A lone tryptophan sits among leucines, prolines and acidic side chains at this site on 6-carboxy-5,6,7,8-tetrahydropterin synthase from Acidobacteriota. The binder is an antibody Fv, numbered sequentially along each chain. All structures and effects on binding are computed, not measured, and may be mistaken.

Target: MAITLSLRRPFVADHFHDLPGFQEDRHGHNWEVEAAVELASEAGEPAFAQALDTWVEAVDYRLLNDLPALAGRNPTAELLAEQAFLHLKDAALEPRWVRIREKANYWALCHAEMTP

Starting design: VH: EVQLVQSGAEVKKPGSSVKVSCKASGYTFRYYALSWVRQAPGQGLEWMGVIAPRSGTTNYAQKFQGRVTITADESTSTAYMELSSLRSEDTAVYYCARYDNNYIGLLAYWGQGTLVTVSS VL: NFMLTQPHSVSESPGKTVTISCTRSSGSISPRYLQWYQQRPGSAPTTVIYEGNKQPSGVPDRFSGSIDSSSNSASLTISGLKTEDEADYYCQSVNVLTGILVFGGGTKLTVL

Co-folded model of the target and the binder:
Amino acid sequence: MAITLSLRRPFVADHFHDLPGFQEDRHGHNWEVEAAVELASEAGEPAFAQALDTWVEAVDYRLLNDLPALAGRNPTAELLAEQAFLHLKDAALEPRWVRIREKANYWALCHAEMTP
Amino acid sequence: EVQLVQSGAEVKKPGSSVKVSCKASGYTFRYYALSWVRQAPGQGLEWMGVIAPRSGTTNYAQKFQGRVTITADESTSTAYMELSSLRSEDTAVYYCARYDNNYIGLLAYWGQGTLVTVSS
Amino acid sequence: NFMLTQPHSVSESPGKTVTISCTRSSGSISPRYLQWYQQRPGSAPTTVIYEGNKQPSGVPDRFSGSIDSSSNSASLTISGLKTEDEADYYCQSVNVLTGILVFGGGTKLTVL
Repeated sequence: MAITLSLRRPFVADHFHDLPGFQEDRHGHNWEVEAAVELASEAGEPAFAQALDTWVEAVDYRLLNDLPALAGRNPTAELLAEQAFLHLKDAALEPRWVRIREKANYWALCHAEMTP
Repeated sequence: EVQLVQSGAEVKKPGSSVKVSCKASGYTFRYYALSWVRQAPGQGLEWMGVIAPRSGTTNYAQKFQGRVTITADESTSTAYMELSSLRSEDTAVYYCARYDNNYIGLLAYWGQGTLVTVSS
Repeated sequence: NFMLTQPHSVSESPGKTVTISCTRSSGSISPRYLQWYQQRPGSAPTTVIYEGNKQPSGVPDRFSGSIDSSSNSASLTISGLKTEDEADYYCQSVNVLTGILVFGGGTKLTVL
């Protein structure tokens, strides 16, 4: 038997955009990450929480453009959702989805492929 | 056409430093990170570090922390790697390589390599 | 920290198929950041597989990649081997949180 558990965490971070045709100066948001993972039981929750908190600590109070793991890419909600999803996979978890909220009405979702 | 052209081969004494250049063309330099990767004769590829040219942000492999300095000059579209306190074990071909921004960790374009020989 | 372990060498005859493995020591292997590079003697590496199983333009479709999550490994498969495929092959991944790149030790492919 397996369960799906979700956790959410707020974080604060700045970013800027400098791509051809799209430039914004440095600005900040109150972000939120929410992740859902598949666990064998509730006993897996501490490891999930630790992995998610580790990702949050890497982004919280940071200029996202300076994160080495992004390697000079422009940090968008879409990129952060992918990054957090891959971080959970790297931590040997089975994420179903990760959702990043950049601002009140803007979300990006990275999800596992589903069999129809 | 993306090109990365590196400086020529160097022969160095132990204890000295070397600075290898990597001139980029065919793309907007500040948008793409560059890594340095070395390869000792007959050995595998070894990642040294990366720079994001716009911010100057660097990240170094622990093995090279304290000996390597990676810099970039936007005005000349040139990245540099300086390795200090050279030892014979630092004899290698040094490559610069540009990331592909769409895929995490992909080194899509490589320079031709620079042979650095450290001998007494 | 994780390591990527490859066999030191493999060999096979022209026209045959060879598979090169790449095993990740800790954490789950993921195609999202798993690459394969080919390096011929005296040349810089070139990408033959990215994202676990995708080919850049110009790479023959006889080069393929796969992931086996049960063994925590990736594989590069080269079918219809040609003498020009004789080269060193490296798998590569990244520590997602730190941005540190990790190469496998490399595999020398000898065609007969």

Round 1 makes heavy-chain Y31R + A52I in the starting design, whose pose is too uncertain to assign contacts. The variant ranks far better and becomes the template, the design on which further substitutions are made. Heavy-chain R31 lies against target D18, L19 and P20, forming a salt bridge with D18 and a hydrogen bond to the L19 backbone. Heavy-chain I52 rests on target D66. Charge pairing and added packing may both contribute.

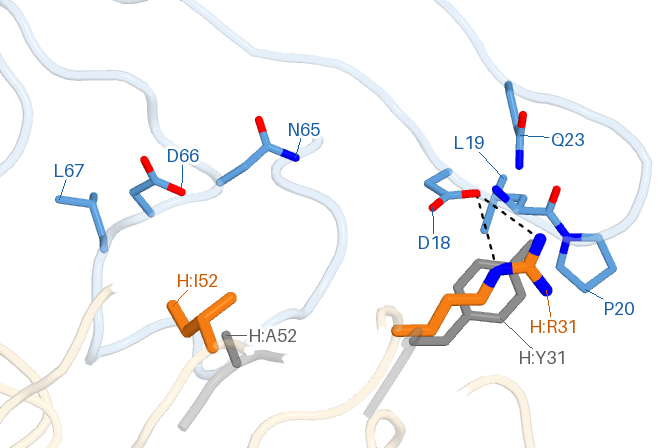
Heavy-chain Y31R + A52I near target D18, L19, P20 and D66, with old side chains gray, new ones orange and target residues blue. These views use one predicted model apiece and draw its polar contacts as dashes; the text counts only contacts that most of the models share.

Round 2 tries heavy-chain N59Y + light-chain L97N, where the asparagine contacts target P68 and the leucine contacts target W55 and H87. Predicted affinity decreases sharply. The tyrosine keeps P68 and hydrogen-bonds to the target D66 backbone. Light-chain N97 bonds to H87 but leaves W55, and light-chain Y33 loses its hydrogen bond to target D90. Uncovering the tryptophan is one plausible cost.

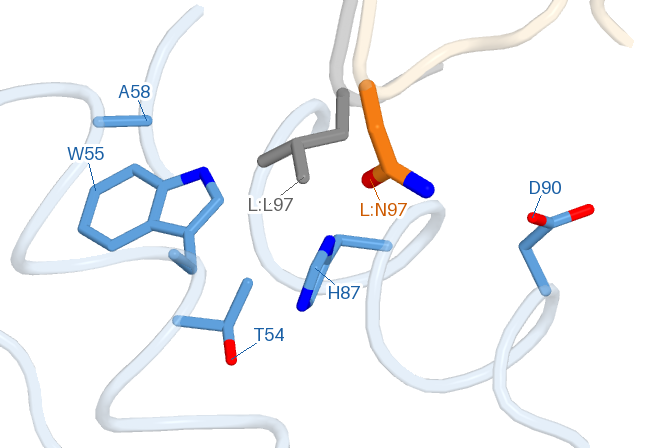
Light-chain L97N near target W55, A58 and H87.

In round 3, heavy-chain R31V + light-chain R32Y replaces two arginines, salt-bridged to target D18 and E82 respectively. This is a poorer predicted binder than the template. The valine only grazes target G72, while the tyrosine retains an existing contact with target L86. Both salt bridges are gone, and either loss could matter.

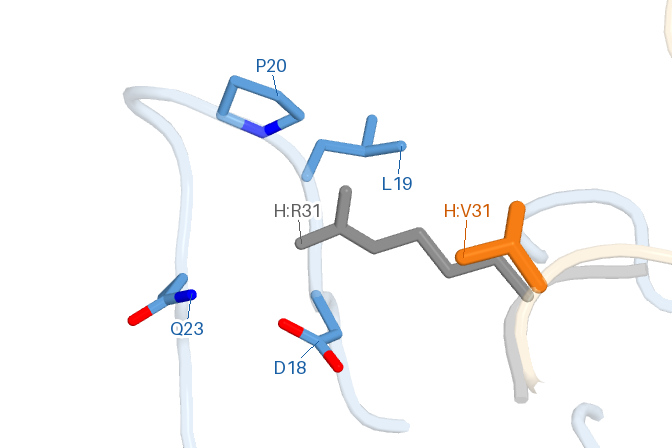
Heavy-chain R31V near target D18, L19 and P20.

Round 4 introduces heavy-chain I52H + N101Y at positions touching target D66 and R73, respectively. It ranks far worse. No reliable pose emerges, so contacts cannot show which ring is unwelcome.

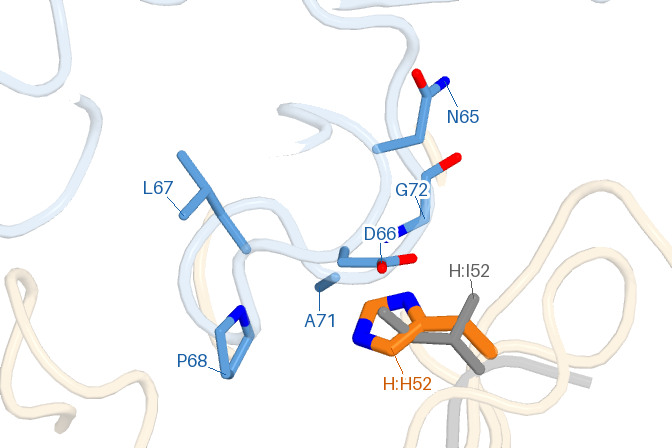
Heavy-chain I52H near target D66, P68 and A71.

Round 5 combines heavy-chain R54Y + light-chain R32S. The first arginine lies on target F16, and the second on target E82 and L86. Predicted affinity is about unchanged, and the template stays. The tyrosine keeps F16, and the serine keeps L86 without the E82 salt bridge. That bridge thus looks dispensable, pointing to heavy-chain R31V as the likelier cost in round 3.

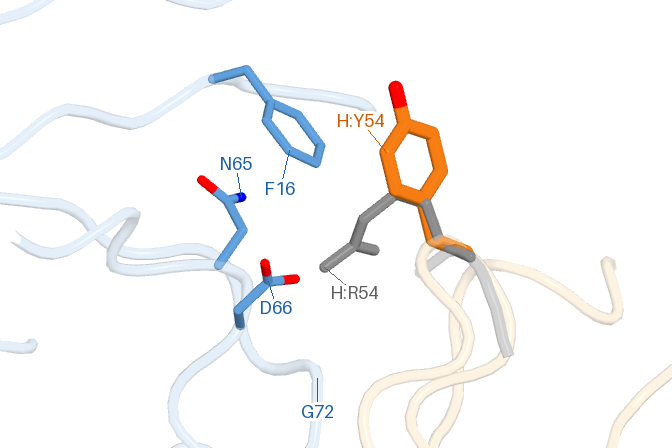
Heavy-chain R54Y near target F16, N65 and D66.

Round 6 makes heavy-chain I52S + light-chain V96K. The isoleucine touches target D66, while the valine meets target L86 and bonds through its backbone to target Q83. The pair underperforms badly in silico and cannot be placed with confidence. Serine may offer too little packing, or lysine may be ill suited to its leucine neighbor.

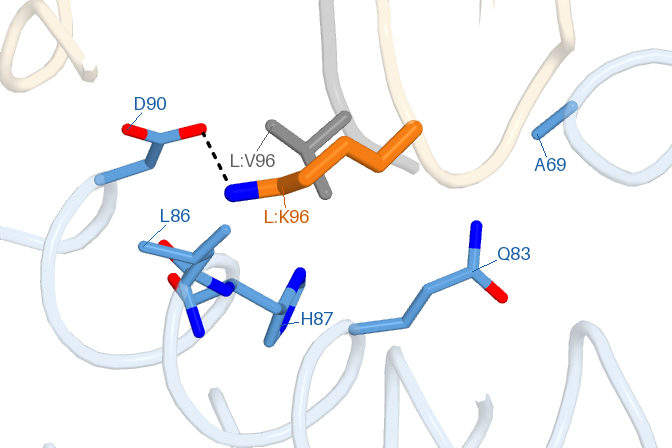
Light-chain V96K near target Q83, L86 and H87.

In round 7, heavy-chain T57A + N101G trims side chains that contact target D66 and R73. The variant ranks about level and is not carried forward. Alanine still reaches D66, while glycine scarcely meets R73, suggesting that neither original side chain contributes much.

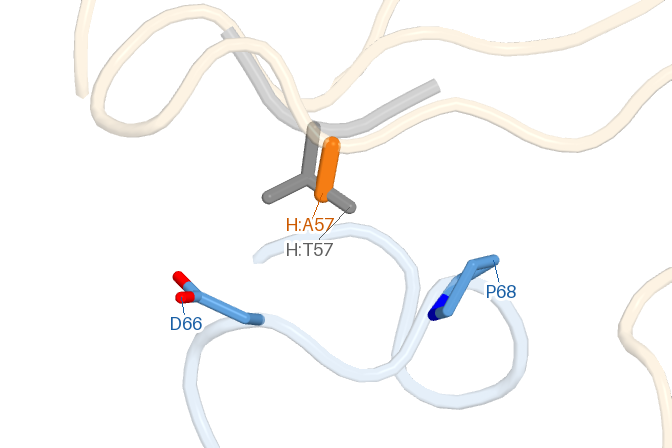
Heavy-chain T57A near target D66 and P68.

Round 8 tries heavy-chain I52Y + N59V, changing the residues on target D66 and P68. It is predicted to bind far worse. The tyrosine reaches target A71 and bonds to the P68 backbone, but the valine finds no steady partner. Heavy-chain T57 gains a hydrogen bond to D66, while heavy-chain R31 slips off target L19 and P20. The larger ring may disturb the neighboring loop, though the valine could share the blame.

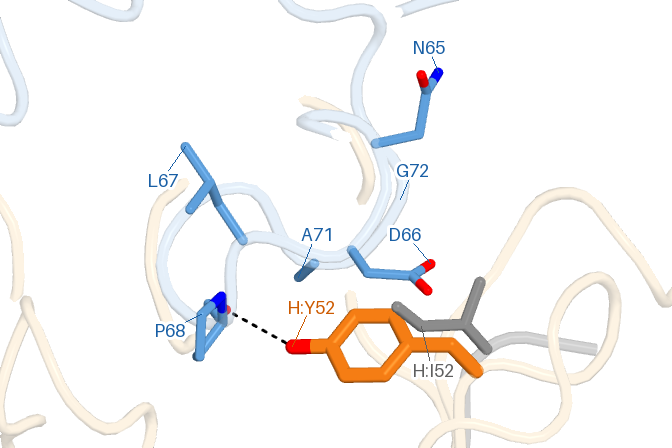
Heavy-chain I52Y near target D66, P68 and A71.

Round 9 makes light-chain L97Q alone, replacing the leucine on target W55 and H87. Predicted affinity decreases steeply. The pose shifts, with the glutamine touching target L86 and hydrogen-bonding to target Q83 and D90. Despite some new packing, the heavy chain loses its R30 salt bridge to target D18 and its R31 contacts with target L19 and P20. Together with round 2, this suggests that hydrogen bonds do not make up for nonpolar contact at the tryptophan.

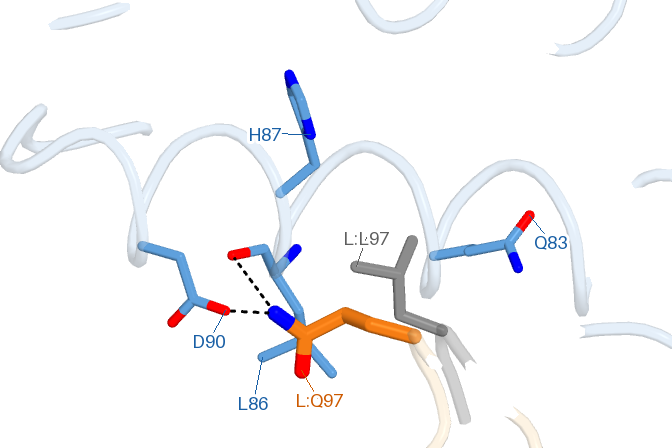
Light-chain L97Q near target Q83, L86, H87 and D90, with the old binder laid onto the new pose.

Round 10 brings in light-chain R32V + G99W. The arginine contacts target E82 and L86, and the glycine skims target P68 and A69. The result is a far poorer predicted binder, with no dependable pose. Since round 5 tolerates losing this arginine, crowding by the new tryptophan is the likelier cause.

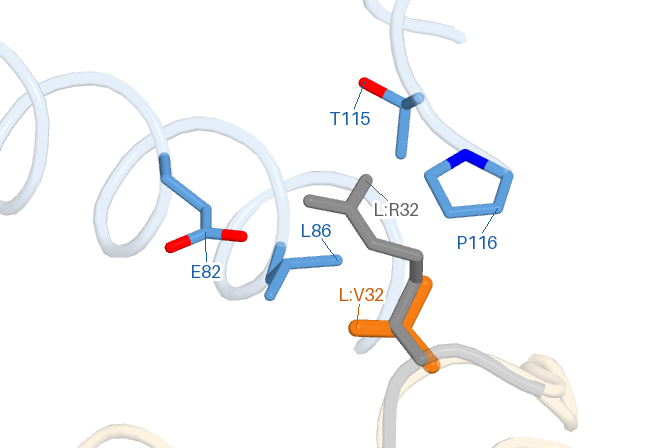
Light-chain R32V near target E82 and L86.

In round 11, heavy-chain S55Y + light-chain G99S replaces a serine hydrogen-bonded to target D66 and the same glycine beside target P68 and A69. The variant ranks far worse. The tyrosine spreads over target F16, N65 and D66 without that hydrogen bond, the new serine presses on P68, and heavy-chain Y99 loses target A71. The missing bond or added bulk at either position could be responsible.

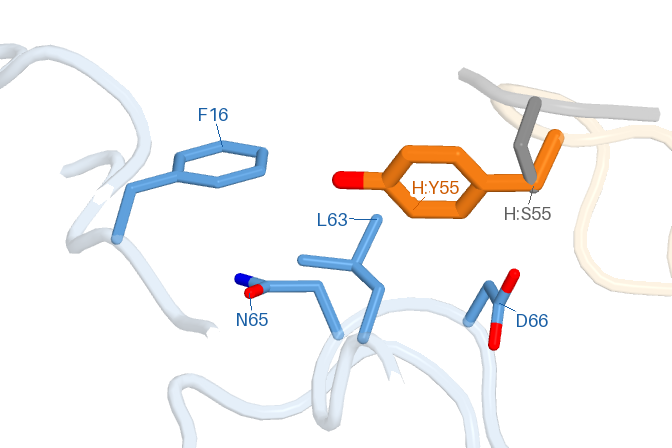
Heavy-chain S55Y near target F16, N65 and D66.

Round 12 tests heavy-chain I104W + light-chain V94A. The isoleucine only brushes target R73, E82 and L86, as the valine does target D90. The pair outperforms the template in silico and replaces it. The tryptophan nestles against target L70, L79, E82, Q83 and L86 and hydrogen-bonds to E82, while the alanine remains marginal. Heavy-chain R54 gains a salt bridge to target D66, and the backbones of heavy-chain A33 and N101 bond to target A71 and R73. Filling a leucine-rich hollow probably explains the gain, although neither substitution is tested alone.

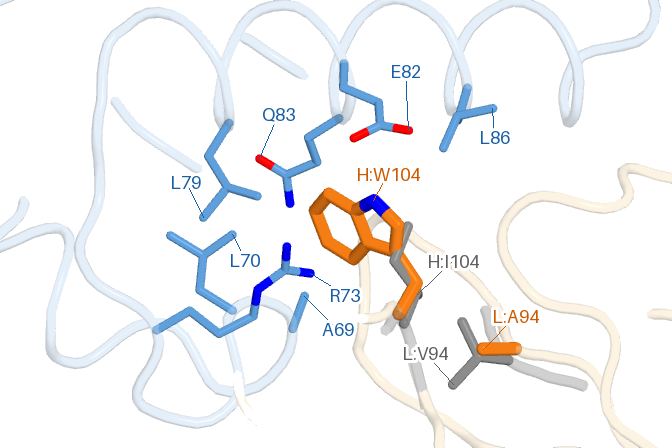
Heavy-chain I104W + light-chain V94A, with target L70, L79, E82, Q83 and L86.

Round 13 makes heavy-chain T57N + Y103N. In this template the threonine rests on target P68, and the tyrosine hardly reaches target R73. Predicted binding holds about steady, so the template is kept. Heavy-chain N57 bonds to the target D66 backbone, and the backbone of heavy-chain N103 bonds to R73. These bonds may merely replace ones made with water.

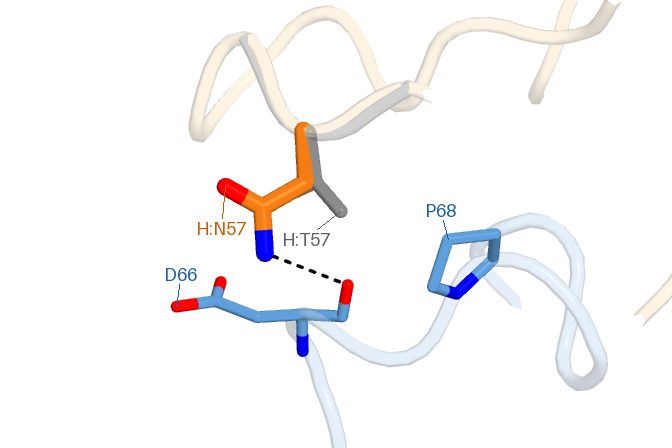
Heavy-chain T57N near target D66 and P68.

Round 14 tries light-chain Y33V, at a tyrosine that touches target L86 and hydrogen-bonds to target D90. Predicted affinity increases, and this becomes the template. Valine keeps L86 without the bond, and heavy-chain N101 regains packing on target R73. A compact side chain may let the interface settle, but the contacts do not fully explain the gain.

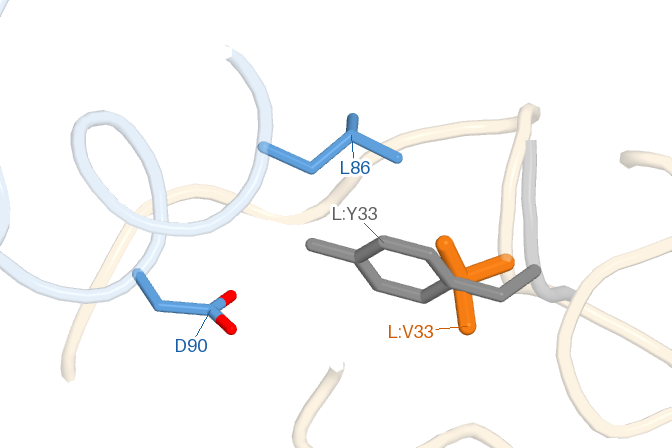
Light-chain Y33V near target L86 and D90.

Round 15 makes light-chain G99R, at the glycine that lightly touches target P68 and A69. It ranks worse and is set aside. The arginine lies on both residues and bonds to the backbone of target P68 and A71. Heavy-chain contacts rearrange: I52 moves from target D66 to A71, A33 loses packing on target A71, and R54 loses its bond to target N65. As in rounds 10 and 11, a side chain here may displace more than it adds.

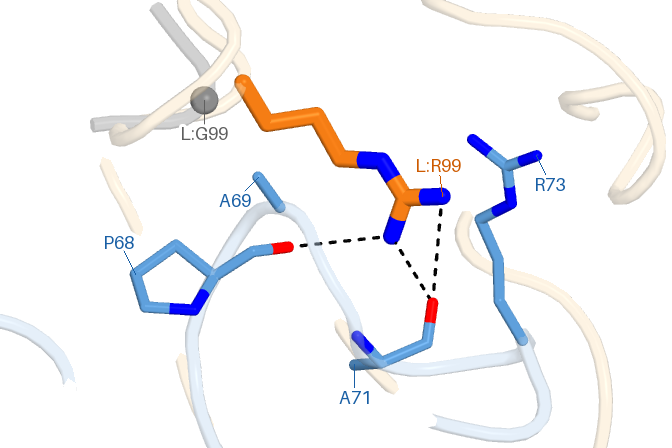
Light-chain G99R near target P68, A69 and A71.

The best design overall comes from round 14 and ranks far better than the start, with a confidently predicted interface. It carries heavy-chain Y31R + A52I + I104W and light-chain Y33V + V94A.

Final design: VH: EVQLVQSGAEVKKPGSSVKVSCKASGYTFRRYALSWVRQAPGQGLEWMGVIIPRSGTTNYAQKFQGRVTITADESTSTAYMELSSLRSEDTAVYYCARYDNNYWGLLAYWGQGTLVTVSS VL: NFMLTQPHSVSESPGKTVTISCTRSSGSISPRVLQWYQQRPGSAPTTVIYEGNKQPSGVPDRFSGSIDSSSNSASLTISGLKTEDEADYYCQSANVLTGILVFGGGTKLTVL

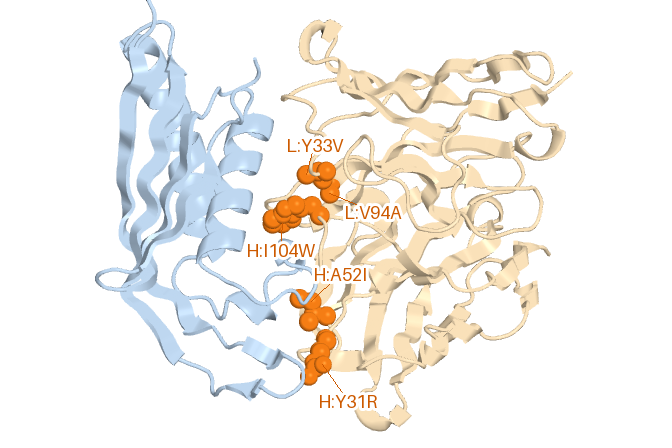
The final complex, with the target pale blue, the binder pale orange and side chains that differ from the start as orange spheres.

The predictions favor nonpolar contact along the target's helices: tryptophan at heavy-chain 104 among target L70, L79 and L86, leucine at light-chain 97 on target W55, A58 and H87, and valines at light-chain 33 and 96 on target L86. They also favor arginine at heavy-chain 31 beside target D18, with heavy-chain I52 packing on target D66 and heavy-chain S55 hydrogen-bonding to it. Of these preferences, only those at light-chain 33 and 97 rest on single substitutions.

Heavy-chain 54, 57, 101 and 103 and light-chain 32 each tolerate at least one alternative. The predictions disfavor polar amides at light-chain 97, side chains in place of light-chain G99, and, in paired substitutions, rings or serine at heavy-chain 52. Across the site, they favor a close fit over extra hydrogen bonds made at the expense of existing packing.